Mutating a helical minibinder against the tail terminator protein

The starting design is a 72-residue minibinder that lays two helices across a surface of the tail terminator protein made mostly of strands. Every structure described here is computed, and every gain, loss or tie is a computational estimate rather than a measurement.

Target sequence: MAVNPYSGLNKALMQGVKDSPLALPYAVENAPFNKPTDQSPWAKAFVLMNQPSVATLGAEGQDAHDGILQIDLNYPLNTGEAAVTAKADELSDFFKAGKRLAHSGVELTVASCGRSRGREVDGWYRVSMTVTWFARVSRN

Starting binder: QRRREKERLLKFYRKQLEKLRKVLREYEKELRKASEEGDDEEDLRYYRELIRLIRKMYDNIKRRYIELARAD

A model of the two together, with the target as the first chain:
């Protein structure tokens, strides 16, 4: 049973966020985080993983994995949208289709990067980035 | 040994399903809000496509969970 692919894929995606031009404090799943109190921008990043499928047969074959990396950008309200738009553009360029991310012997490829409109959520002007990705991972 | 692995997988799937359900409900609320505010079709399409992807993930994992839970 190859449970390691989930950890490796998660680590590859989180390393991608760390290496990206996000350059903001960000919350991740199951870790403490204090939102800024001084109207500084911040983000949240999390991963959604699909159930893998068989790509090639046999014990020496590969499984197909895919999923989403979601990045929520939170900017202060009533300060225009130029700053968050510039950040979204930088992230879209970094997570462009074909981008490879790797960790722990596992590699994934970015398929697309889209974004939401800006909207108010919980007192912040939020733009969400949706990064879709896929990987082939050896079954052994 | 095998019974522990099955129980571990069932617990893993249950947590994934709960996570996906929570995220899905959040974006369904976002779509409803965007629609009520009269957002244009491009903005609505973003939410609809994201919801579609998350529902597909949820259904796939739920199917696998049920199959595993029924296996002896």
């Amino acid at each position: 049973m190859a449970v390691n692919p989930y950890s490796g894929l998660n680590k590859a995606l989180m390393q991608g966020v760390k290496d990206s031009p996000l350059a903001l404090p960000y919350a991740v799943e199951n870790a403490p985080f204090n939102k800024p109190t001084d109207q500084s921008p911040w983000a949240k990043a999390f991963v959604l993983m699909n159930q893998p499928s068989v790509a090639t047969l046999g014990a020496e074959g590969q499984d197909a994995h895919d999923g989403i990396l979601q990045i929520d950008l939170n900017y202060p309200l009533n300060t225009g949208e130029a700053a968050v738009t510039a950040k979204a553009d930088e992230l879209s360029d970094f997570f462009k289709a074909g981008k490879r991310l790797a960790h722990s012997g596992v590699e994934l490829t970015v398929a697309s990067c889209g974004r939401s409109r800006g909207r108010e959520v919980d007192g912040w002007y939020r733009v969400s980035m949706t990064v879709t990705w896929f990987a082939r991972v050896s079954r052994n | 040994q095998r019974r522990r692995e099955k129980e571990r997988l069932l617990k893993f799937y249950r947590k994934q399903l709960e996570k996906l359900r929570k995220v899905l409900r959040e974006y369904e609320k976002e779509l409803r809000k965007a629609s009520e505010e009269g957002d244009d079709e491009e903005d609505l399409r973003y939410y609809r496509e994201l919801i579609r992807l998350i529902r597909k993930m949820y259904d796939n994992i739920k199917r696998r969970y049920i199959e595993l839970a029924r296996a002896d």

Binder residues L20, V23, I54 and M57 gather around the target's L48, forming a hydrophobic center. Binder Y27 and Y46 hydrogen-bond to target Q70. Salt bridges join binder K19 to target E29, binder E30 to target R119, and binder E37 and D39 to target R117. Each step mutates the best design so far, called the template, and is compared with it. Mutations are always in the binder.

Checked in silico, Y27F looks like a wash. Removing this helix 1 hydroxyl ends its hydrogen bond to target Q70, and binder Y46 loses its bond to Q70 too. Neither bond seems essential here. The template stays.

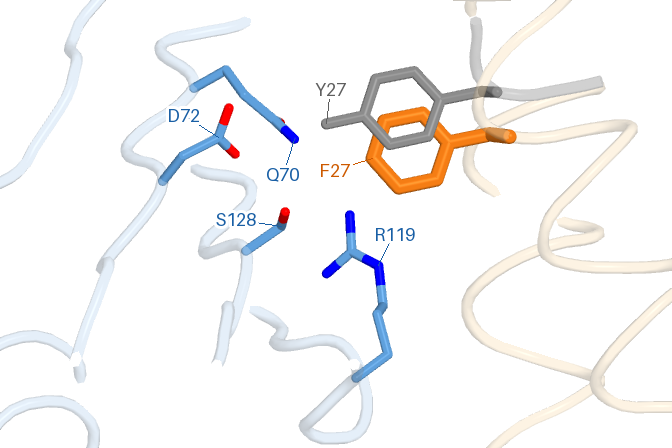
Y27F beside target Q70, D72, R119 and S128, with the old side chain gray, the new one orange and target residues blue. Throughout, dashed lines are the polar contacts of just the one model drawn; the text counts only contacts that most of the models share.

Variant Q16K behaves as an improved binder in the prediction and becomes the template. The glutamine on helix 1 only grazes target M49, while the longer lysine brushes both M49 and Y6. Elsewhere, binder Y47 settles against target S116. These small changes do not clearly explain the gain.

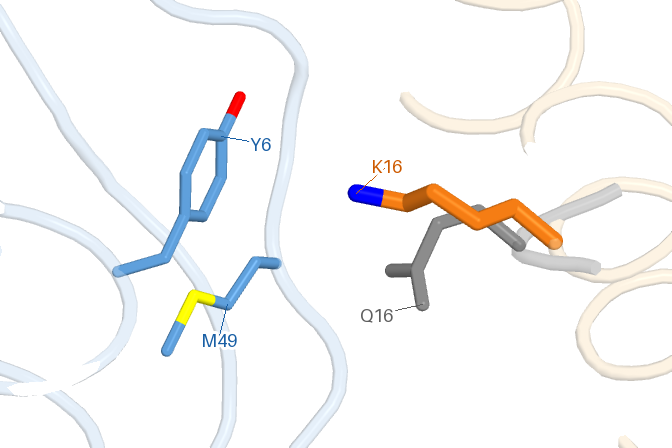
Q16K with target Y6 and M49.

Swap in Y13N+K33D and the design is expected to bind much like the template, which stays. On helix 1, position 13 keeps its faint contact with target Q51, while position 33 loses a marginal reach to target R117 and E120. Apparently there is little to lose at either site.

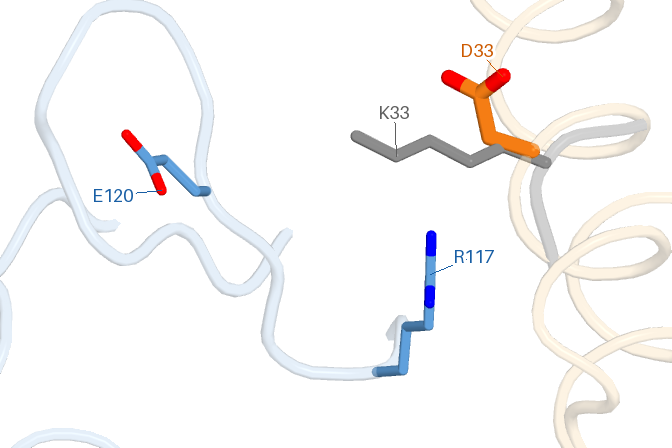
K33D with target R117 and E120.

E30R+Y46R looks like a large downgrade in silico, and the binder can no longer be placed reliably. In the template, E30 on helix 1 pairs with target R119, while Y46 on helix 2 hydrogen-bonds to target Q70 and T130 and lies along G114, R115 and S116. New positive charges near target arginines may be repelled, though this step cannot divide the blame.

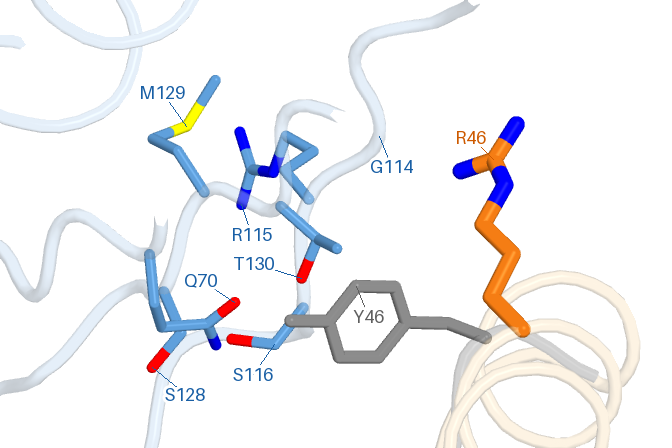
Y46R laid onto the earlier design's pose, among target residues including Q70, R115, S116 and T130.

Variant Y47E+L50Q is modelled as a severely compromised binder, with no dependable placement. Before the change, these helix 2 residues offer modest contacts: Y47 rests on target S116, and L50 skims target I68, Q70 and T130. Making both more polar plausibly spoils a surface that shields the interface from water.

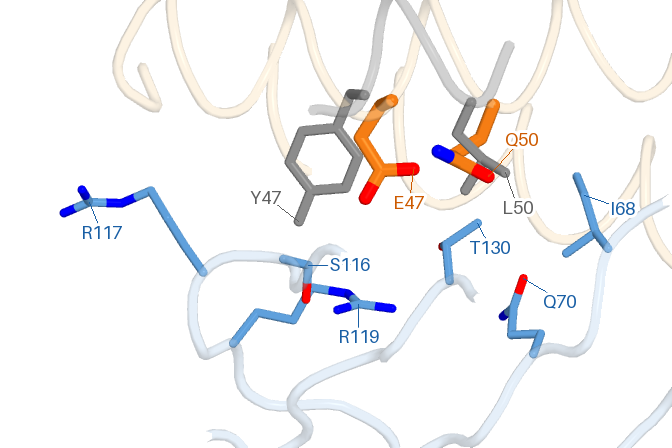
Y47E+L50Q with target I68, Q70, S116, R117, R119 and T130.

Swap in K22R and predicted binding ends up about level with the template. This helix 1 position keeps its charge, and neither side chain holds a lasting contact with the target. K22 stays.

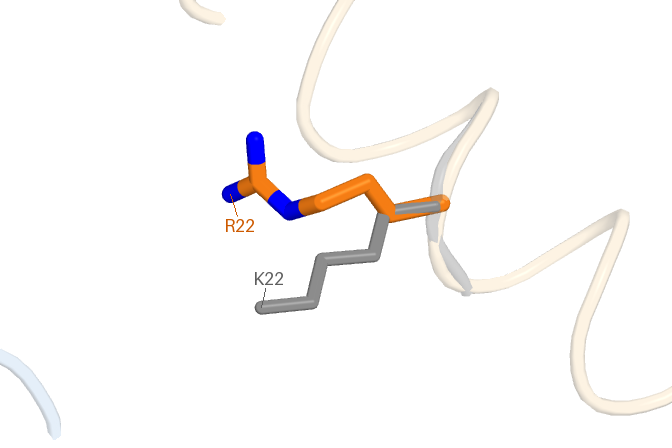
K22R, with no target residue near enough to draw.

Checked computationally, K16F+K19G looks like a major downgrade and yields no trustworthy pose. K16 touches the target only lightly, but K19 forms a salt bridge with target E29, leans on L48 and hydrogen-bonds to the V47 backbone. Glycine has no side chain for those jobs and may loosen helix 1. That makes K19G the likelier cause, although it is not tested alone.

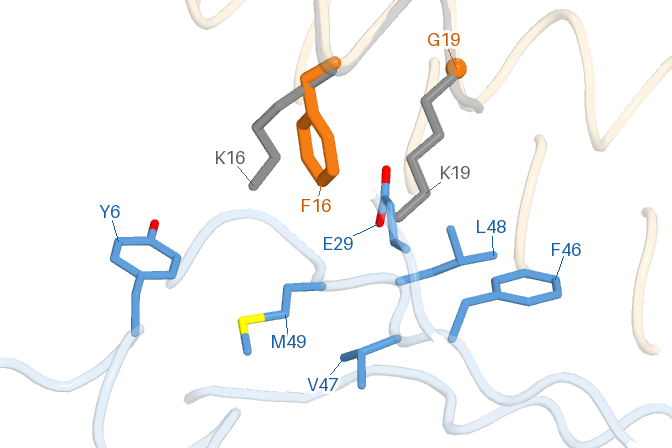
K16F+K19G laid onto the earlier design's pose, with target Y6, E29, F46, V47, L48 and M49.

Variant Y46N behaves as a far weaker binder in the model. The short asparagine loses the tyrosine's hydrogen bonds to target Q70 and T130 and its seat along G114 to S116. Distant contacts shift too: binder K19 loses its bond to the target V47 backbone, and binder I54 leaves target L48. This isolated change suggests that Y46 is an anchor, consistent with the result for E30R+Y46R.

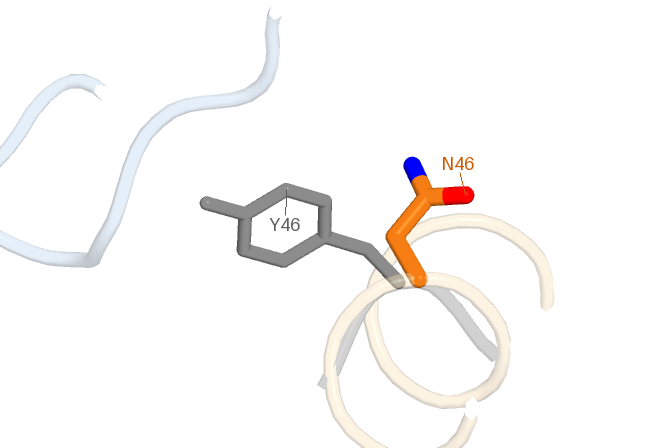
Y46N with the old binder laid onto the new pose and no target residue near enough to draw.

Swap in A34D+M57T and the binder is predicted to end up much weaker, its position uncertain. M57 on helix 2 spreads across target L48, N50, G67 and I68, which a short, branched threonine probably cannot do. A34 on helix 1 merely grazes target R117, but the aspartate's share of the loss is unknown.

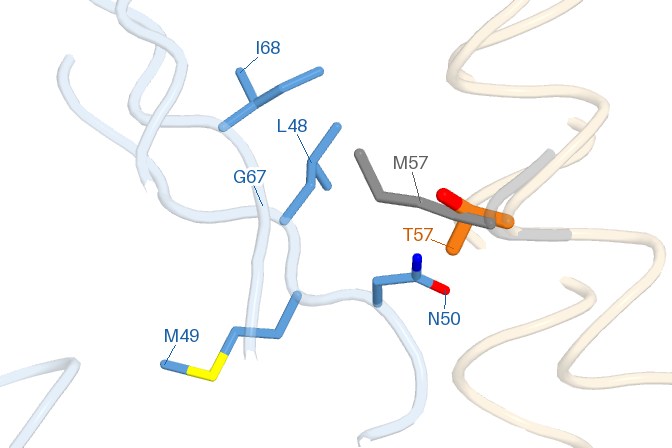
M57T laid onto the earlier design's pose, with target L48, M49, N50, G67 and I68.

E37P looks like a downgrade in silico. The salt bridge to target R117 disappears, and proline may distort the end of helix 1. Binder D39 also stops resting against R117, and new contacts to that arginine from binder D40 and D43 apparently do not compensate. The template still carries only Q16K.

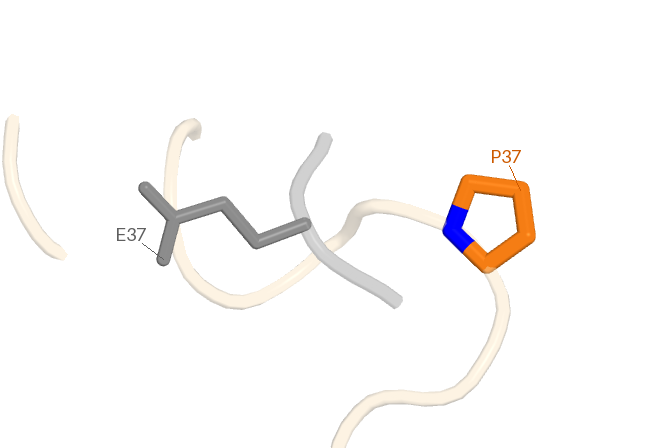
E37P with the old binder laid onto the new pose and no target residue within drawing range.

Variant D43N is computed to be an improved binder and becomes the template. The aspartate on helix 2 hardly reaches target R117, whereas asparagine lies against it and hydrogen-bonds to its backbone. An amide can donate a hydrogen bond where a carboxylate cannot, which may explain why a neutral residue does better beside an arginine. The gain comes even though binder E37 loses its salt bridge to R117, so that bridge alone may not explain the E37P result.

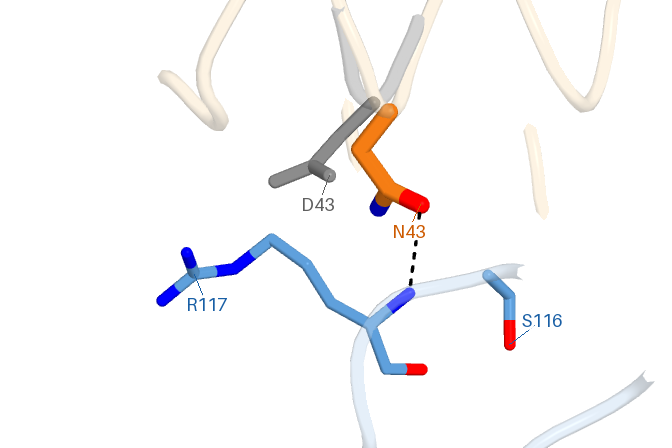
D43N with target S116 and R117.

Swap in R64K and the design is expected to bind about as well as the template. Either long, positive side chain on helix 2 rests against target Q51, so the exchange changes little. R64 stays.

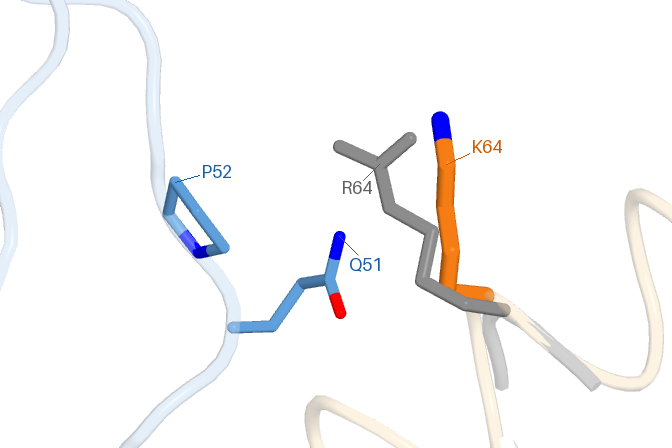
R64K with target Q51 and P52.

Checked in silico, E30W looks like a downgrade and is dropped. Tryptophan trades the salt bridge with target R119 for nonpolar contact with V121. Binder E37 and D39 now pair with R119, while D39 loses its bridge to target R117 and binder Y27 loses hydrogen bonds to target D72 and S128. The added bulk seems a poor substitute for this polar network.

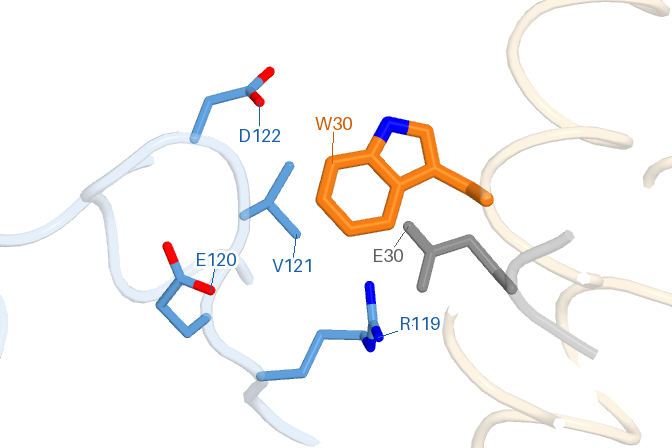
E30W with target R119, E120, V121 and D122.

Variant L20I+E30R behaves as a badly compromised binder in the prediction, with no reliable docking. L20I reshapes a helix 1 side chain that sits on target L48, and E30R puts a positive charge opposite target R119. Charge reversal is the natural suspect, since both variants containing it fare very poorly.

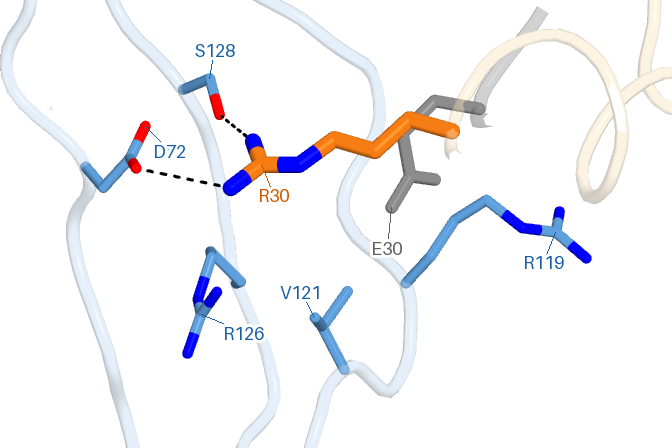
E30R with target D72, R119, V121, R126 and S128.

Swap in L20I alone and modelled binding ends up about the same as the template's, so it is not kept. Isoleucine makes lighter contact with target L48, while binder V23 closes onto that residue. This tolerance points to E30R as the main liability in the previous step.

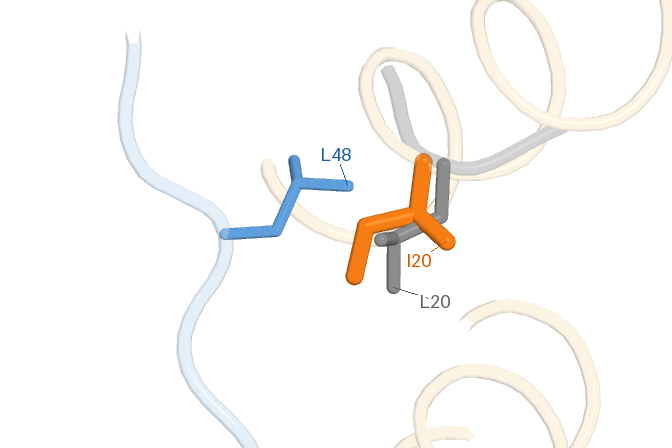
L20I with target L48.

Checked in silico, L20F+Y47W looks like an upgrade, and both mutations enter the template. F20 keeps the contact with target L48, and W47 extends from target S116 to R119, where a broad aromatic ring could suit the arginine's flat, charged end. Binder K33 gains a hydrogen bond to the target E120 backbone and binder L50 meets target T130, while binder Y27 gives up its bonds to target D72 and S128. Neither mutation can be credited separately.

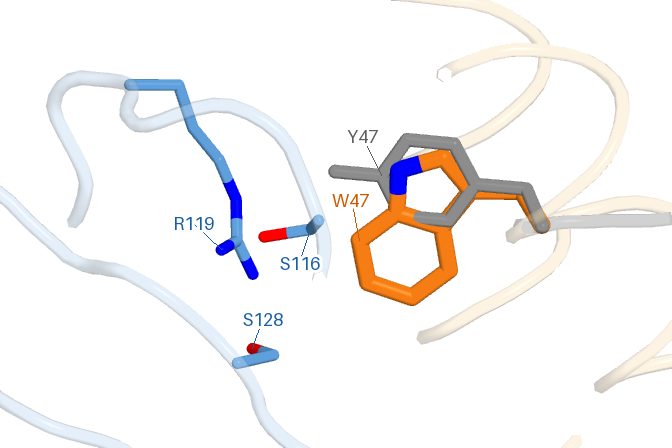
Y47W with target S116, R119 and S128.

Variant N43K+N60Q is predicted to be a much poorer binder and is discarded. On helix 2, Q60 preserves the hydrogen bond to target N50. K43 still lies against target R117 but loses the backbone hydrogen bond and brings a like charge close. Position 43 is therefore the more probable cause, though the pair is not separated.

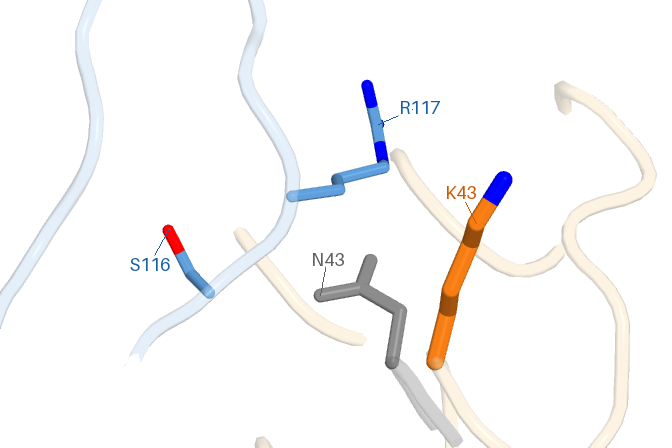
N43K with target S116 and R117.

The best design overall carries Q16K+L20F+D43N+Y47W. It is predicted to be far better than the start, and its interface is modelled with confidence.

Final binder: QRRREKERLLKFYRKKLEKFRKVLREYEKELRKASEEGDDEENLRYWRELIRLIRKMYDNIKRRYIELARAD

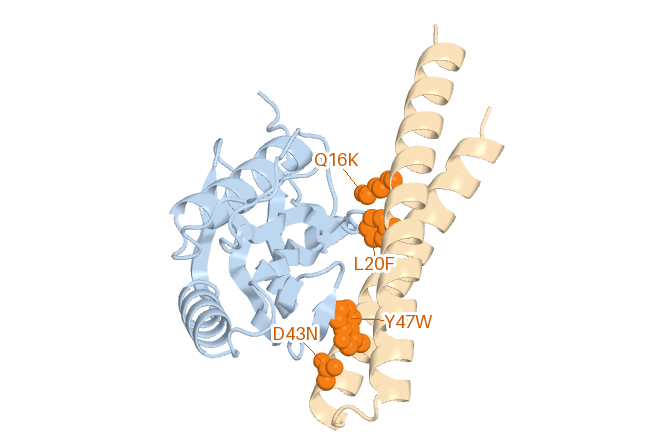
The whole final complex, with the target pale blue, the binder pale orange and side chains that differ from the start as orange spheres.

For this target, the predictions favor a hydrophobic center with well-placed polar contacts around it. Binder F20, V23, L53 and I54 cover the target patch of F46, L48 and I68, with some freedom of nonpolar shape at position 20, and binder L50 and M57 sit alongside. Tyrosine at binder position 46 is the clearest anchor, combining a broad ring with hydrogen bonds to target Q70 and T130. Lysines suit binder positions 16 and 19: in the final model, the first hydrogen-bonds to target Y6 and the M49 backbone, and the second engages target E29 and the V47 backbone.

Around target R117 and R119, the favored binder has acids at 30 and 39, a neutral amide at 43 and an aromatic ring at 47. The predictions argue against replacing Y46 with a small polar residue, putting tryptophan at 30 or placing proline at 37. With less certainty, because the evidence comes from paired mutations, they also disfavor positive charge at 30 or 43, glycine at 19, and more polar replacements at 47, 50 and 57.